# Refining a Minibinder Against a Thioesterase Domain Protein, One Residue at a Time

The target is a thioesterase domain-containing protein from Bacteroidota.

Target sequence: MDRLEQLKQFIGKEFDQSPSPFMKWLNPIVVSVEEGQLEFQYTVRAEWLNPVGNLHGGVTAAIVDDIIGATMFSLNENSFITTINNVIDYFSTAKENDNIVAETKIIKRGKQFVNAQCEIWNADKTRLIARGTSNLFKINN
Starting binder sequence: MSEEEQERRQRELERMMEVLEESLPNLLDDLFDDDDDGGMSAEEAMRMAPLVLPAMLRLASQFGLDIPTARERLERIFRNFLEDHADDLAHH

Co-folded model of the target and the binder:
């Protein structure tokens, strides 16, 4: 079963079959799946909060990195993938028990370089929480 | 480890090193290629280029390569790329 088909099996469900303990800890619900374009939903938990009760910027950045990794997986390539950098811009925040949505897309896909974007929104996609840009390279295995 | 296993490991390490050496110029070409949709600007590419070698060395470490050797070989390729493309890079 190719990688895209594997991801599509979880649409509407928690992605609890991930080999990544970190993704399991984040516990995303898979909302949509296309090659190089994913949408996951998360529920903000008490342990994800900064001292003033808002979603911690570090958790936001971790979500961006994690879903972009899943997005690279969706490309169905036998490659080693390495992140060069992530750049995260923060626009607004979220509170405990909010649902938030992360959306990804590939901006540039070269022979070995990839530029990808992730945006994180509130549940109804009316308020942007953060935008991440990731630069990665891939090497054939 | 038997001699046969050591030899097999050494051949695998050299293959991994060769893959990195072949990949570096391709990655740099991709980085500076701005004719694709949603491409990176020349300024952004110049900002990213110094980060490529450290990222590649992180992968070399995961492969178990000798890092001083990998650095020397990859740095040579990186310098040759910059010298070969000096006029293009100087124009923006």
């Amino acid at each position: 079963m190719d990688r895209l088909e594997q991801l599509k099996q979880f649409i509407g469900k928690e992605f609890d079959q991930s080999p990544s303990p970190f993704m399991k800890w984040l516990n995303p619900i898979v909302v949509s799946v296309e090659e190089g374009q994913l949408e996951f939903q998360y529920t903000v938990r008490a342990e994800w909060l900064n001292p003033v009760g808002n979603l911690h910027g570090g958790v936001t950045a971790a979500i961006v990195d994690d879903i972009i990794g899943a997005t690279m997986f969706s490309l169905n390539e036998n490659s080693f993938i390495t992140t060069i950098n992530n750049v995260i811009d923060y626009f607004s925040t979220a509170k405990e028990n909010d649902n938030i949505v992360a959306e990804t897309k590939i901006i540039k896909r070269g022979k070995q370089f990839v530029n990808a974007q992730c945006e994180i929104w509130n549940a109804d996609k009316t308020r942007l929480i953060a935008r991440g840009t990731s630069n990665l390279f891939k090497i054939n295995n | 480890m038997s001699e046969e296993e050591q030899e097999r490991r050494q051949r695998e390490l050299e293959r991994m090193m060769e893959v990195l050496e072949e990949s570096l110029p391709n990655l740099l070409d991709d980085l500076f290629d701005d004719d694709d949709d949603g491409g990176m600007s020349a300024e952004e590419a110049m900002r990213m280029a110094p980060l490529v070698l450290p990222a590649m060395l992180r992968l070399a470490s995961q492969f178990g390569l000798d890092i001083p050797t990998a650095r020397e070989r990859l740095e040579r390729i990186f310098r040759n790329f910059l010298e070969d493309h000096a006029d293009d890079l100087a124009h923006h």

Every structure and every effect on binding described here comes from a computer model's prediction, not from a laboratory measurement.

## Position 48 on helix 2

The first candidate pairs D36E, in the loop between helices 1 and 2, with M48L on helix 2. The double variant shows better predicted binding and becomes the baseline. In the starting design, binder Met48 packs against the target's Ile84, Asn85 and Asn135; Leu48 packs against Phe113 and Asn135 instead. Residue 36 has no lasting contact after the change. Leucine is nonpolar and suits a phenylalanine neighbor, but the two mutations come together, so neither can claim the gain.

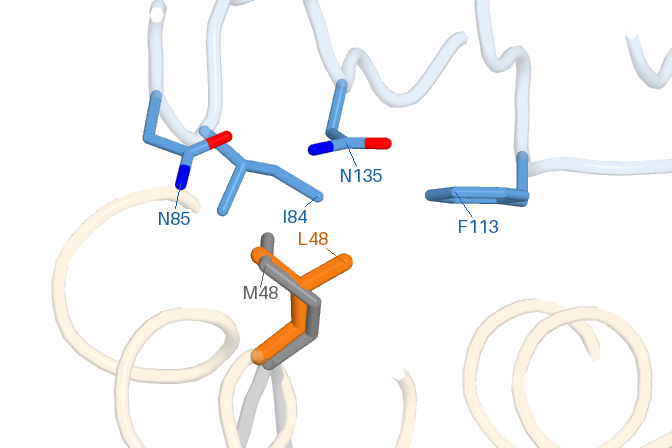
Close-up of M48L, with the old side chain gray, the new one orange, and the target's Ile84, Asn85, Phe113 and Asn135 blue. Here and below, any dashes link polar atoms that lie close in one sampled model; the text follows the consensus of the predictions, so the two can differ.

The next candidate returns to this position with L48R. Should the binder carry L48R, its affinity for the target is predicted to fall steeply, so the baseline stays. Arg48 hydrogen-bonds to the target's Asn135 but gives up Phe113, and binder residues Met16 and Leu59 both lose their packing on the target's Phe80. A likely reason is that a charged side chain fits poorly where a nonpolar one had met an aromatic ring.

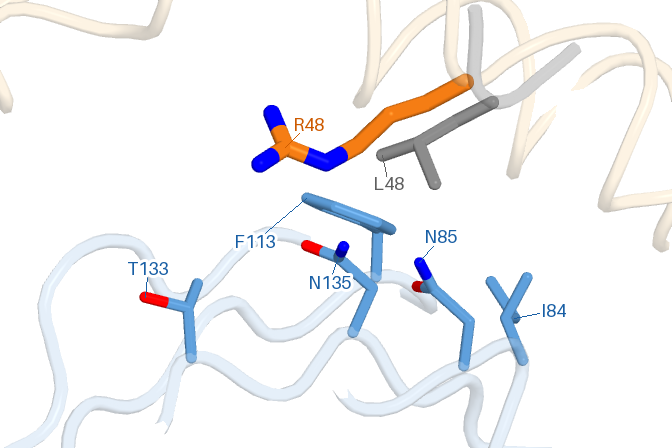
Close-up of L48R, near the target's Phe113 and Asn135.

## Asp30 on helix 1

This candidate combines D30S on helix 1 with A55H on helix 2. What the pair does, basically, is reduce predicted binding severely, and the baseline is kept. Binder Asp30 is busy there: its side chain hydrogen-bonds to the backbone of the target's Lys111, Gln112 and Phe113, while its own backbone bonds to Lys108. Ala55 packs on Ile84 and Phe137. The model cannot place the variant reliably, so its new contacts cannot be read, nor the blame divided.

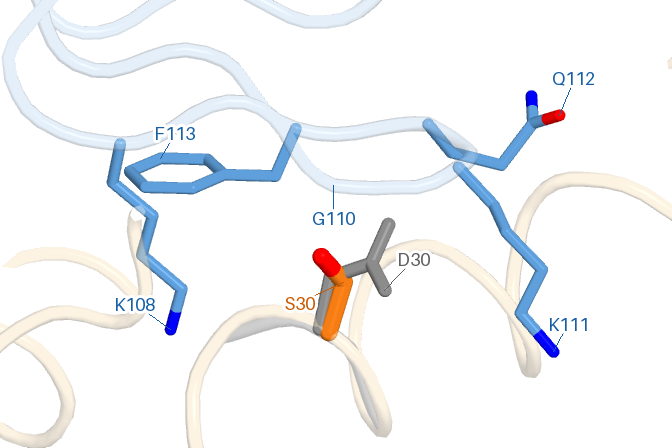
Close-up of D30S, with the variant laid onto the earlier design's pose, near the target's Lys108, Gly110, Lys111, Gln112 and Phe113.

D30N now joins E36L in the loop. Summary line: D30N with E36L, and predicted binding to the target. Direction: downward. The baseline remains. Asn30 keeps only a hydrogen bond to the target's Gln112, losing Asp30's links to the target backbone. Leu36, like Glu36, makes no steady contact. Elsewhere, binder Gly39 gains a backbone bond to Lys108, while Val19 and Leu20 lose their packing on Ile139. Asparagine resembles aspartate in size but lacks its negative charge, which may matter beside the target's lysines; E36L also removes a charge, so the share of each is open.

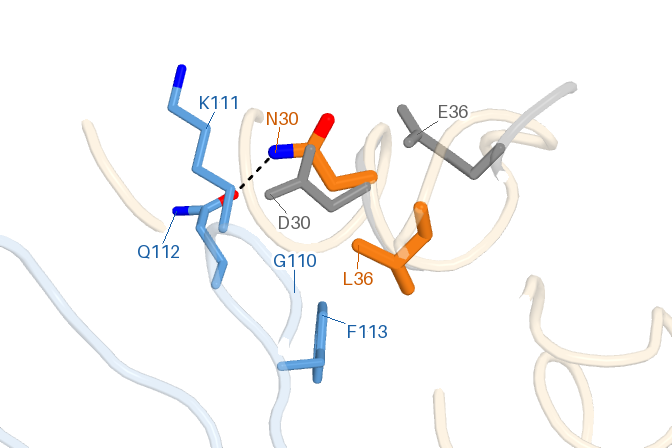
Close-up of D30N and E36L, with the old binder laid onto the new pose, near the target's Gly110, Lys111, Gln112 and Phe113.

Another candidate carries D30T together with L51F on helix 2. Effect of the pair on predicted target engagement: much reduced relative to the baseline, which is retained. Binder Leu51 had packed on the target's Ile84 and Asn85, and Asp30 had held its hydrogen bonds. With no trustworthy placement for the variant, the fate of those contacts is unknown. Threonine, too, lacks aspartate's charge, though the larger Phe51 could equally be at fault.

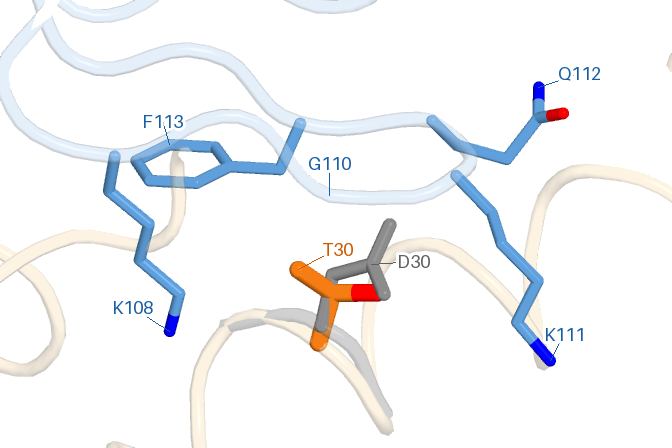
Close-up of D30T, with the variant laid onto the earlier design's pose, near the target's Lys108, Gly110, Lys111, Gln112 and Phe113.

## The nonpolar face of helix 2

Here A55G and F63I change two helix 2 residues at once. Applied to this binder, they yield a looser predicted binder of the target, and the baseline stands. Ala55 packs on the target's Ile84 and Phe137, whereas Gly55 only grazes Thr82 and Phe137. Phe63 packs on the target's Phe80; Ile63 has no lasting contact. Both changes remove nonpolar bulk, a plausible cause of the loss, though the effects cannot be separated.

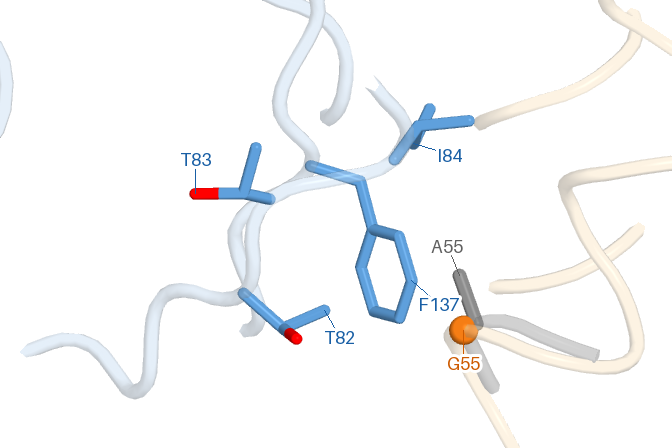
Close-up of A55G, near the target's Thr82, Thr83, Ile84 and Phe137.

D37Y in the loop is tried with L48Y on helix 2. The double variant shows poorer predicted binding, leaving the baseline in place. Tyr48 keeps the target's Asn135 but not Phe113, and Tyr37 loses even the slight touch Asp37 had on Ile107. There are gains too: binder Asn26 hydrogen-bonds to Gln112, the backbone of Leu31 bonds to Lys108, and Met40 packs on Asn115. They do not make up the difference. Tyrosine's greater size and polar hydroxyl may suit position 48 less well than leucine, but D37Y clouds the reading.

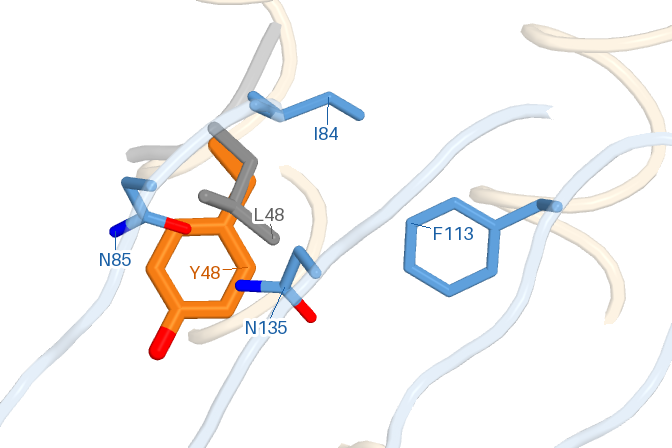
Close-up of L48Y, near the target's Ile84, Asn85, Phe113 and Asn135.

## The loop between the helices

G38V is a single mutation in the loop. Should the binder carry it, its affinity for the target is predicted to rise, and this candidate becomes the baseline. Gly38 only brushes the target's Ile107, while Val38 packs on Gly110. The loop's bonding shifts as well: the backbones of Glu36 and Asp37 now bond to Lys108 and the backbone of Arg109, as those of Asp30 and Asp33 let go of Lys108. Asn26 also gains a hydrogen bond to Gln112. Valine probably helps by offering a nonpolar surface where glycine has no side chain.

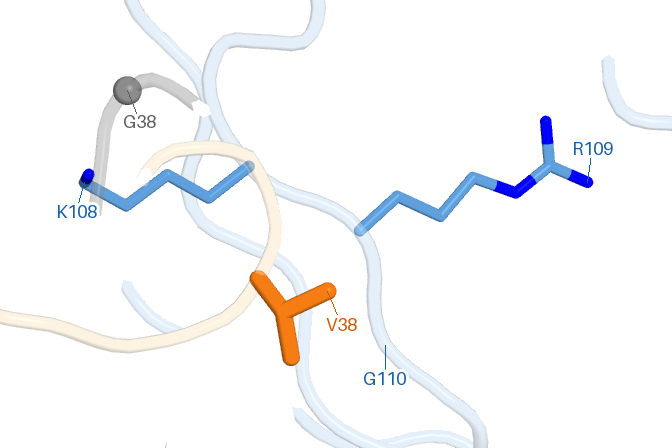
Close-up of G38V, with the old binder laid onto the new pose, near the target's Lys108, Arg109 and Gly110.

Next door, G39V makes the same exchange one residue along. What G39V does, basically, is reduce predicted binding drastically, so the baseline holds. Gly39's backbone had bonded to the target's Lys108; Val39 has no steady contact. The backbone bonds of Glu36 and Asp37 also vanish, and Val38 moves from Gly110 to Ile107. Asp30 regains its backbone bond to Lys108, without rescuing the design. Valine's added bulk seems to disturb the loop here.

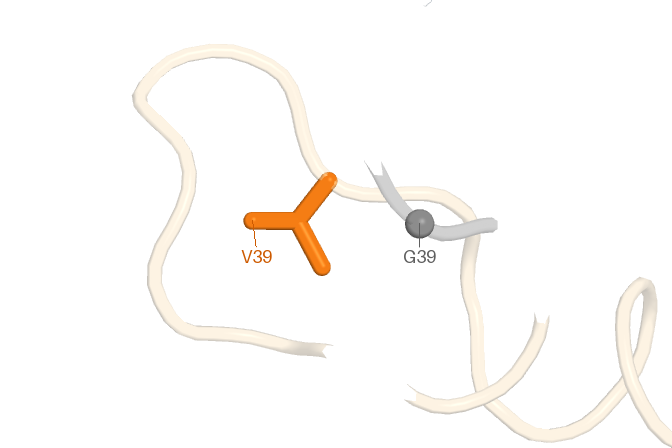
Close-up of G39V, with the old binder laid onto the new pose and no target residue near enough to be drawn.

## Rechecking the helices and the loop

L20E on helix 1 is combined with R47Y on helix 2. Summary line: L20E with R47Y, and predicted binding to the target. Direction: sharply downward. The baseline does not change. Leu20 packs on the target's Ile139, which Glu20 merely touches. Residue 47 skims Asn85 before and after, and binder Leu51 loses its packing on that same Asn85. A charged glutamate is a poor partner for isoleucine, which may explain much of the drop, though R47Y is not ruled out.

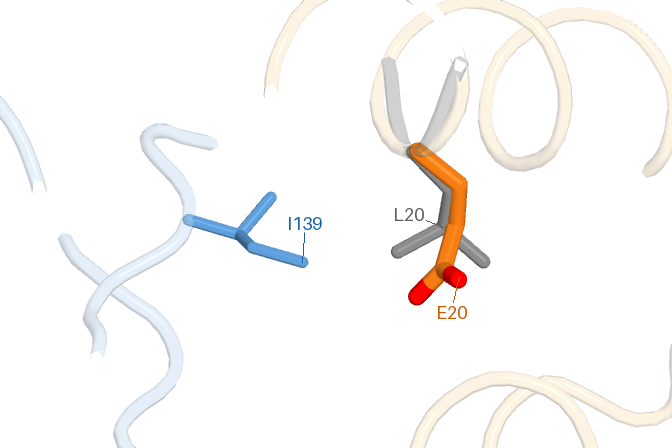
Close-up of L20E, near the target's Ile139.

M40N acts alone in the loop. Effect of M40N on predicted target engagement: reduced relative to the baseline, which carries on. Met40 packs on the target's Lys108, Phe113 and Asn115. Asn40 gains a hydrogen bond to Lys108 and keeps Phe113, but drops Asn115; binder Asn26 and Glu36 also lose their bonds to Gln112 and Lys108. Asparagine is smaller and more polar than methionine, so it probably covers Phe113 less well.

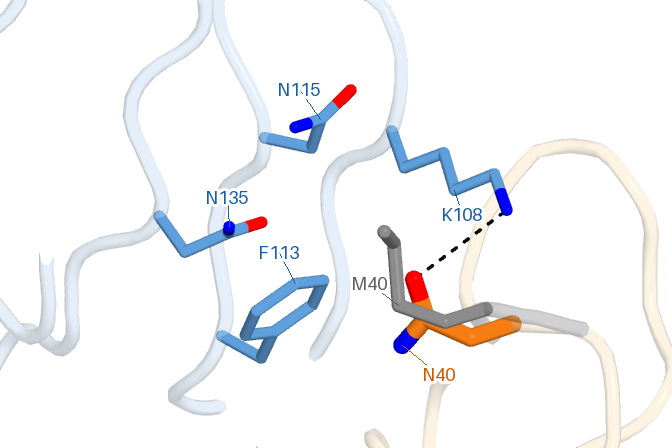
Close-up of M40N, near the target's Lys108, Phe113, Asn115 and Asn135.

L48R comes up again, now in the binder carrying Val38. Applied to this binder, it yields a far looser predicted binder of the target, and the baseline is unchanged. Leu48 packs on the target's Asn135 in this baseline, but Arg48 gets no dependable placement, so its contacts stay unknown. The result agrees with the earlier test: arginine's charge appears unwelcome here.

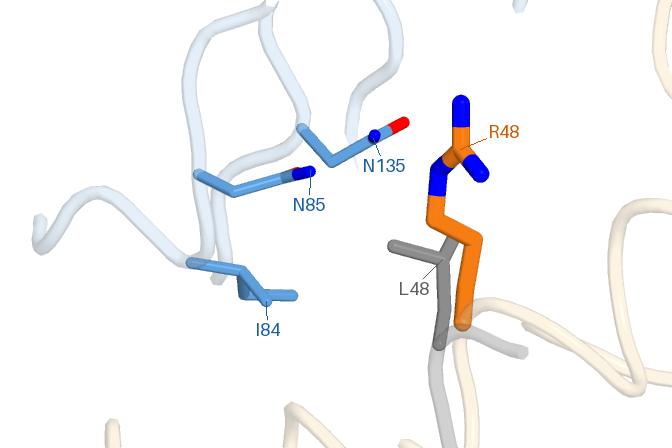
Close-up of L48R in the Val38 background, near the target's Ile84, Asn85 and Asn135.

D30Y tests Asp30 by itself. The variant shows much poorer predicted binding, and the baseline is kept. Tyr30 still packs on the target's Gly110 and Phe113, but Asp30's hydrogen bonds to the backbone of Lys111, Gln112 and Phe113 are gone. Asn26 loses its contacts with Gln112, and Asp37 its bond to Arg109. An aromatic ring evidently cannot stand in for a small, charged, hydrogen-bonding side chain.

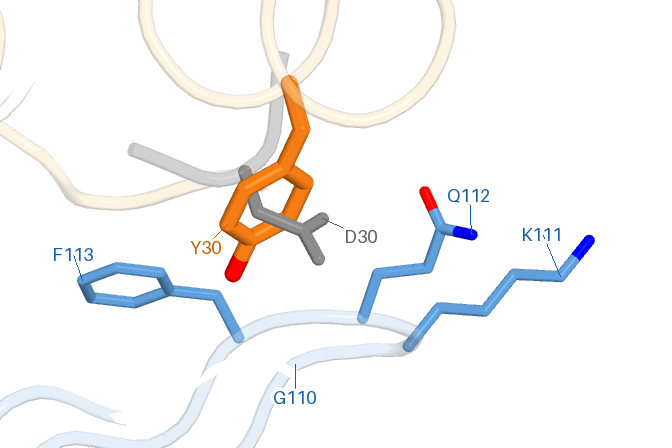
Close-up of D30Y, near the target's Gly110, Lys111, Gln112 and Phe113.

## Position 27 and the loop's acid

L27I on helix 1 is paired with D33S in the loop. Should the binder carry both, its affinity for the target is predicted to rise, and the pair enters the baseline. Leu27 packs on the target's Phe113 and Phe137; Ile27 packs on Gln112 and Phe137. Residue 33 has no steady contact either way. Binder Val52 gains Phe137, while Val19, Leu51 and Leu59 each lose a contact. The contacts do not clearly explain the gain, and its source remains shared.

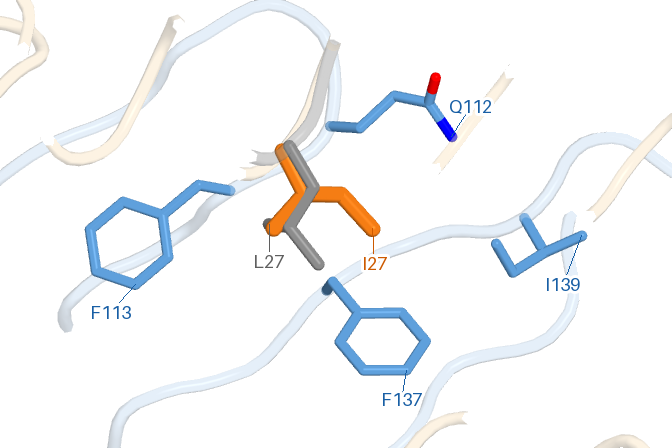
Close-up of L27I, near the target's Gln112, Phe113, Phe137 and Ile139.

I27M then changes the same helix 1 position alone. What I27M does, basically, is reduce predicted binding, so the baseline remains. Met27 keeps the target's Gln112 and Phe137 and even adds Phe113, so its own contacts do not explain the decline. Around it, however, Asn26 loses its hydrogen bond to Gln112, and Val52 and Ala55 lose their packing on Phe137.

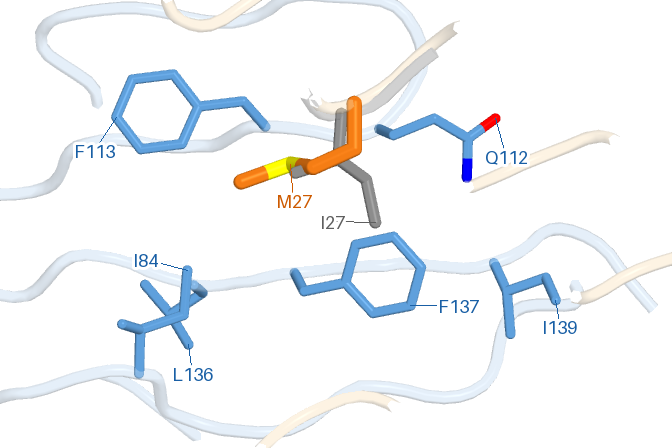
Close-up of I27M, near the target's Gln112, Phe113, Phe137 and Ile139.

E36N is a lone mutation in the loop. Summary line: E36N and predicted binding to the target. Direction: steeply downward. The baseline is not replaced. Glu36's backbone bond to the target's Lys108 disappears, as do Gly39's bond to Lys108, Asp37's to Arg109 and Val38's packing on Gly110. New backbone bonds from Asp30 and Leu31 to Lys108 do not compensate. Losing a negative charge near a lysine may contribute.

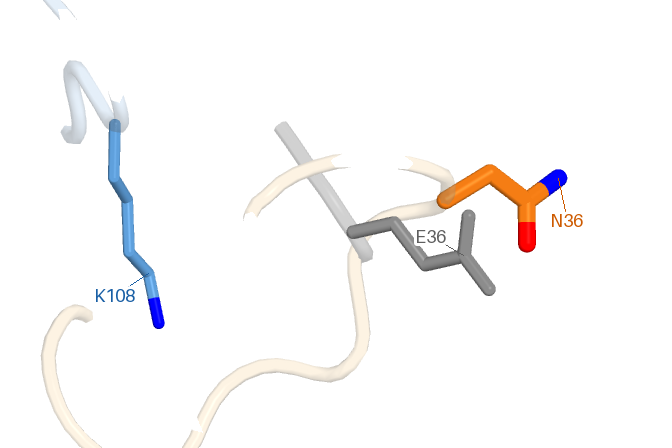
Close-up of E36N, near the target's Lys108.

## The final design

The best design is the one carrying D36E, M48L, G38V, L27I and D33S, predicted to bind far better than the starting binder.

Final binder sequence: MSEEEQERRQRELERMMEVLEESLPNILDDLFSDDEDVGMSAEEAMRLAPLVLPAMLRLASQFGLDIPTARERLERIFRNFLEDHADDLAHH

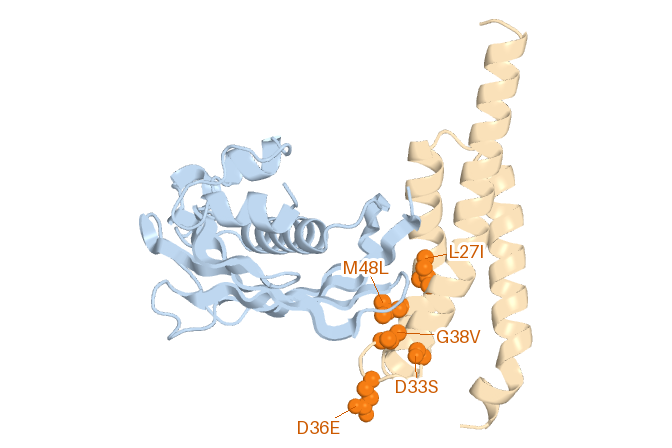
The whole final complex, with the target pale blue, the binder pale orange, and the side chains that differ from the start shown as orange spheres.

## What this target wants from a binder

The predictions favor an aspartate at position 30, bonded to the backbone of the target's Lys111, Gln112 and Phe113. Serine, threonine, asparagine and tyrosine all do worse, although only tyrosine is tested alone.

They also favor a nonpolar helix face toward the target's Phe80, Phe137 and Ile139. Leucine suits position 48, where arginine fails twice and tyrosine, in a pair, also does worse. Leu20, Ala55 and Phe63 look worth keeping, on evidence from paired mutations only. At position 27, isoleucine is preferred to methionine; its edge over leucine is less certain, because D33S came with it.

In the loop, the predictions favor glutamate at 36, valine at 38, glycine at 39 and methionine at 40. Whether glutamate truly beats aspartate at 36 is unresolved. What to avoid is charge against the nonpolar patches, bulk at position 39, and any swap that trades Asp30's hydrogen bonds for mere surface contact.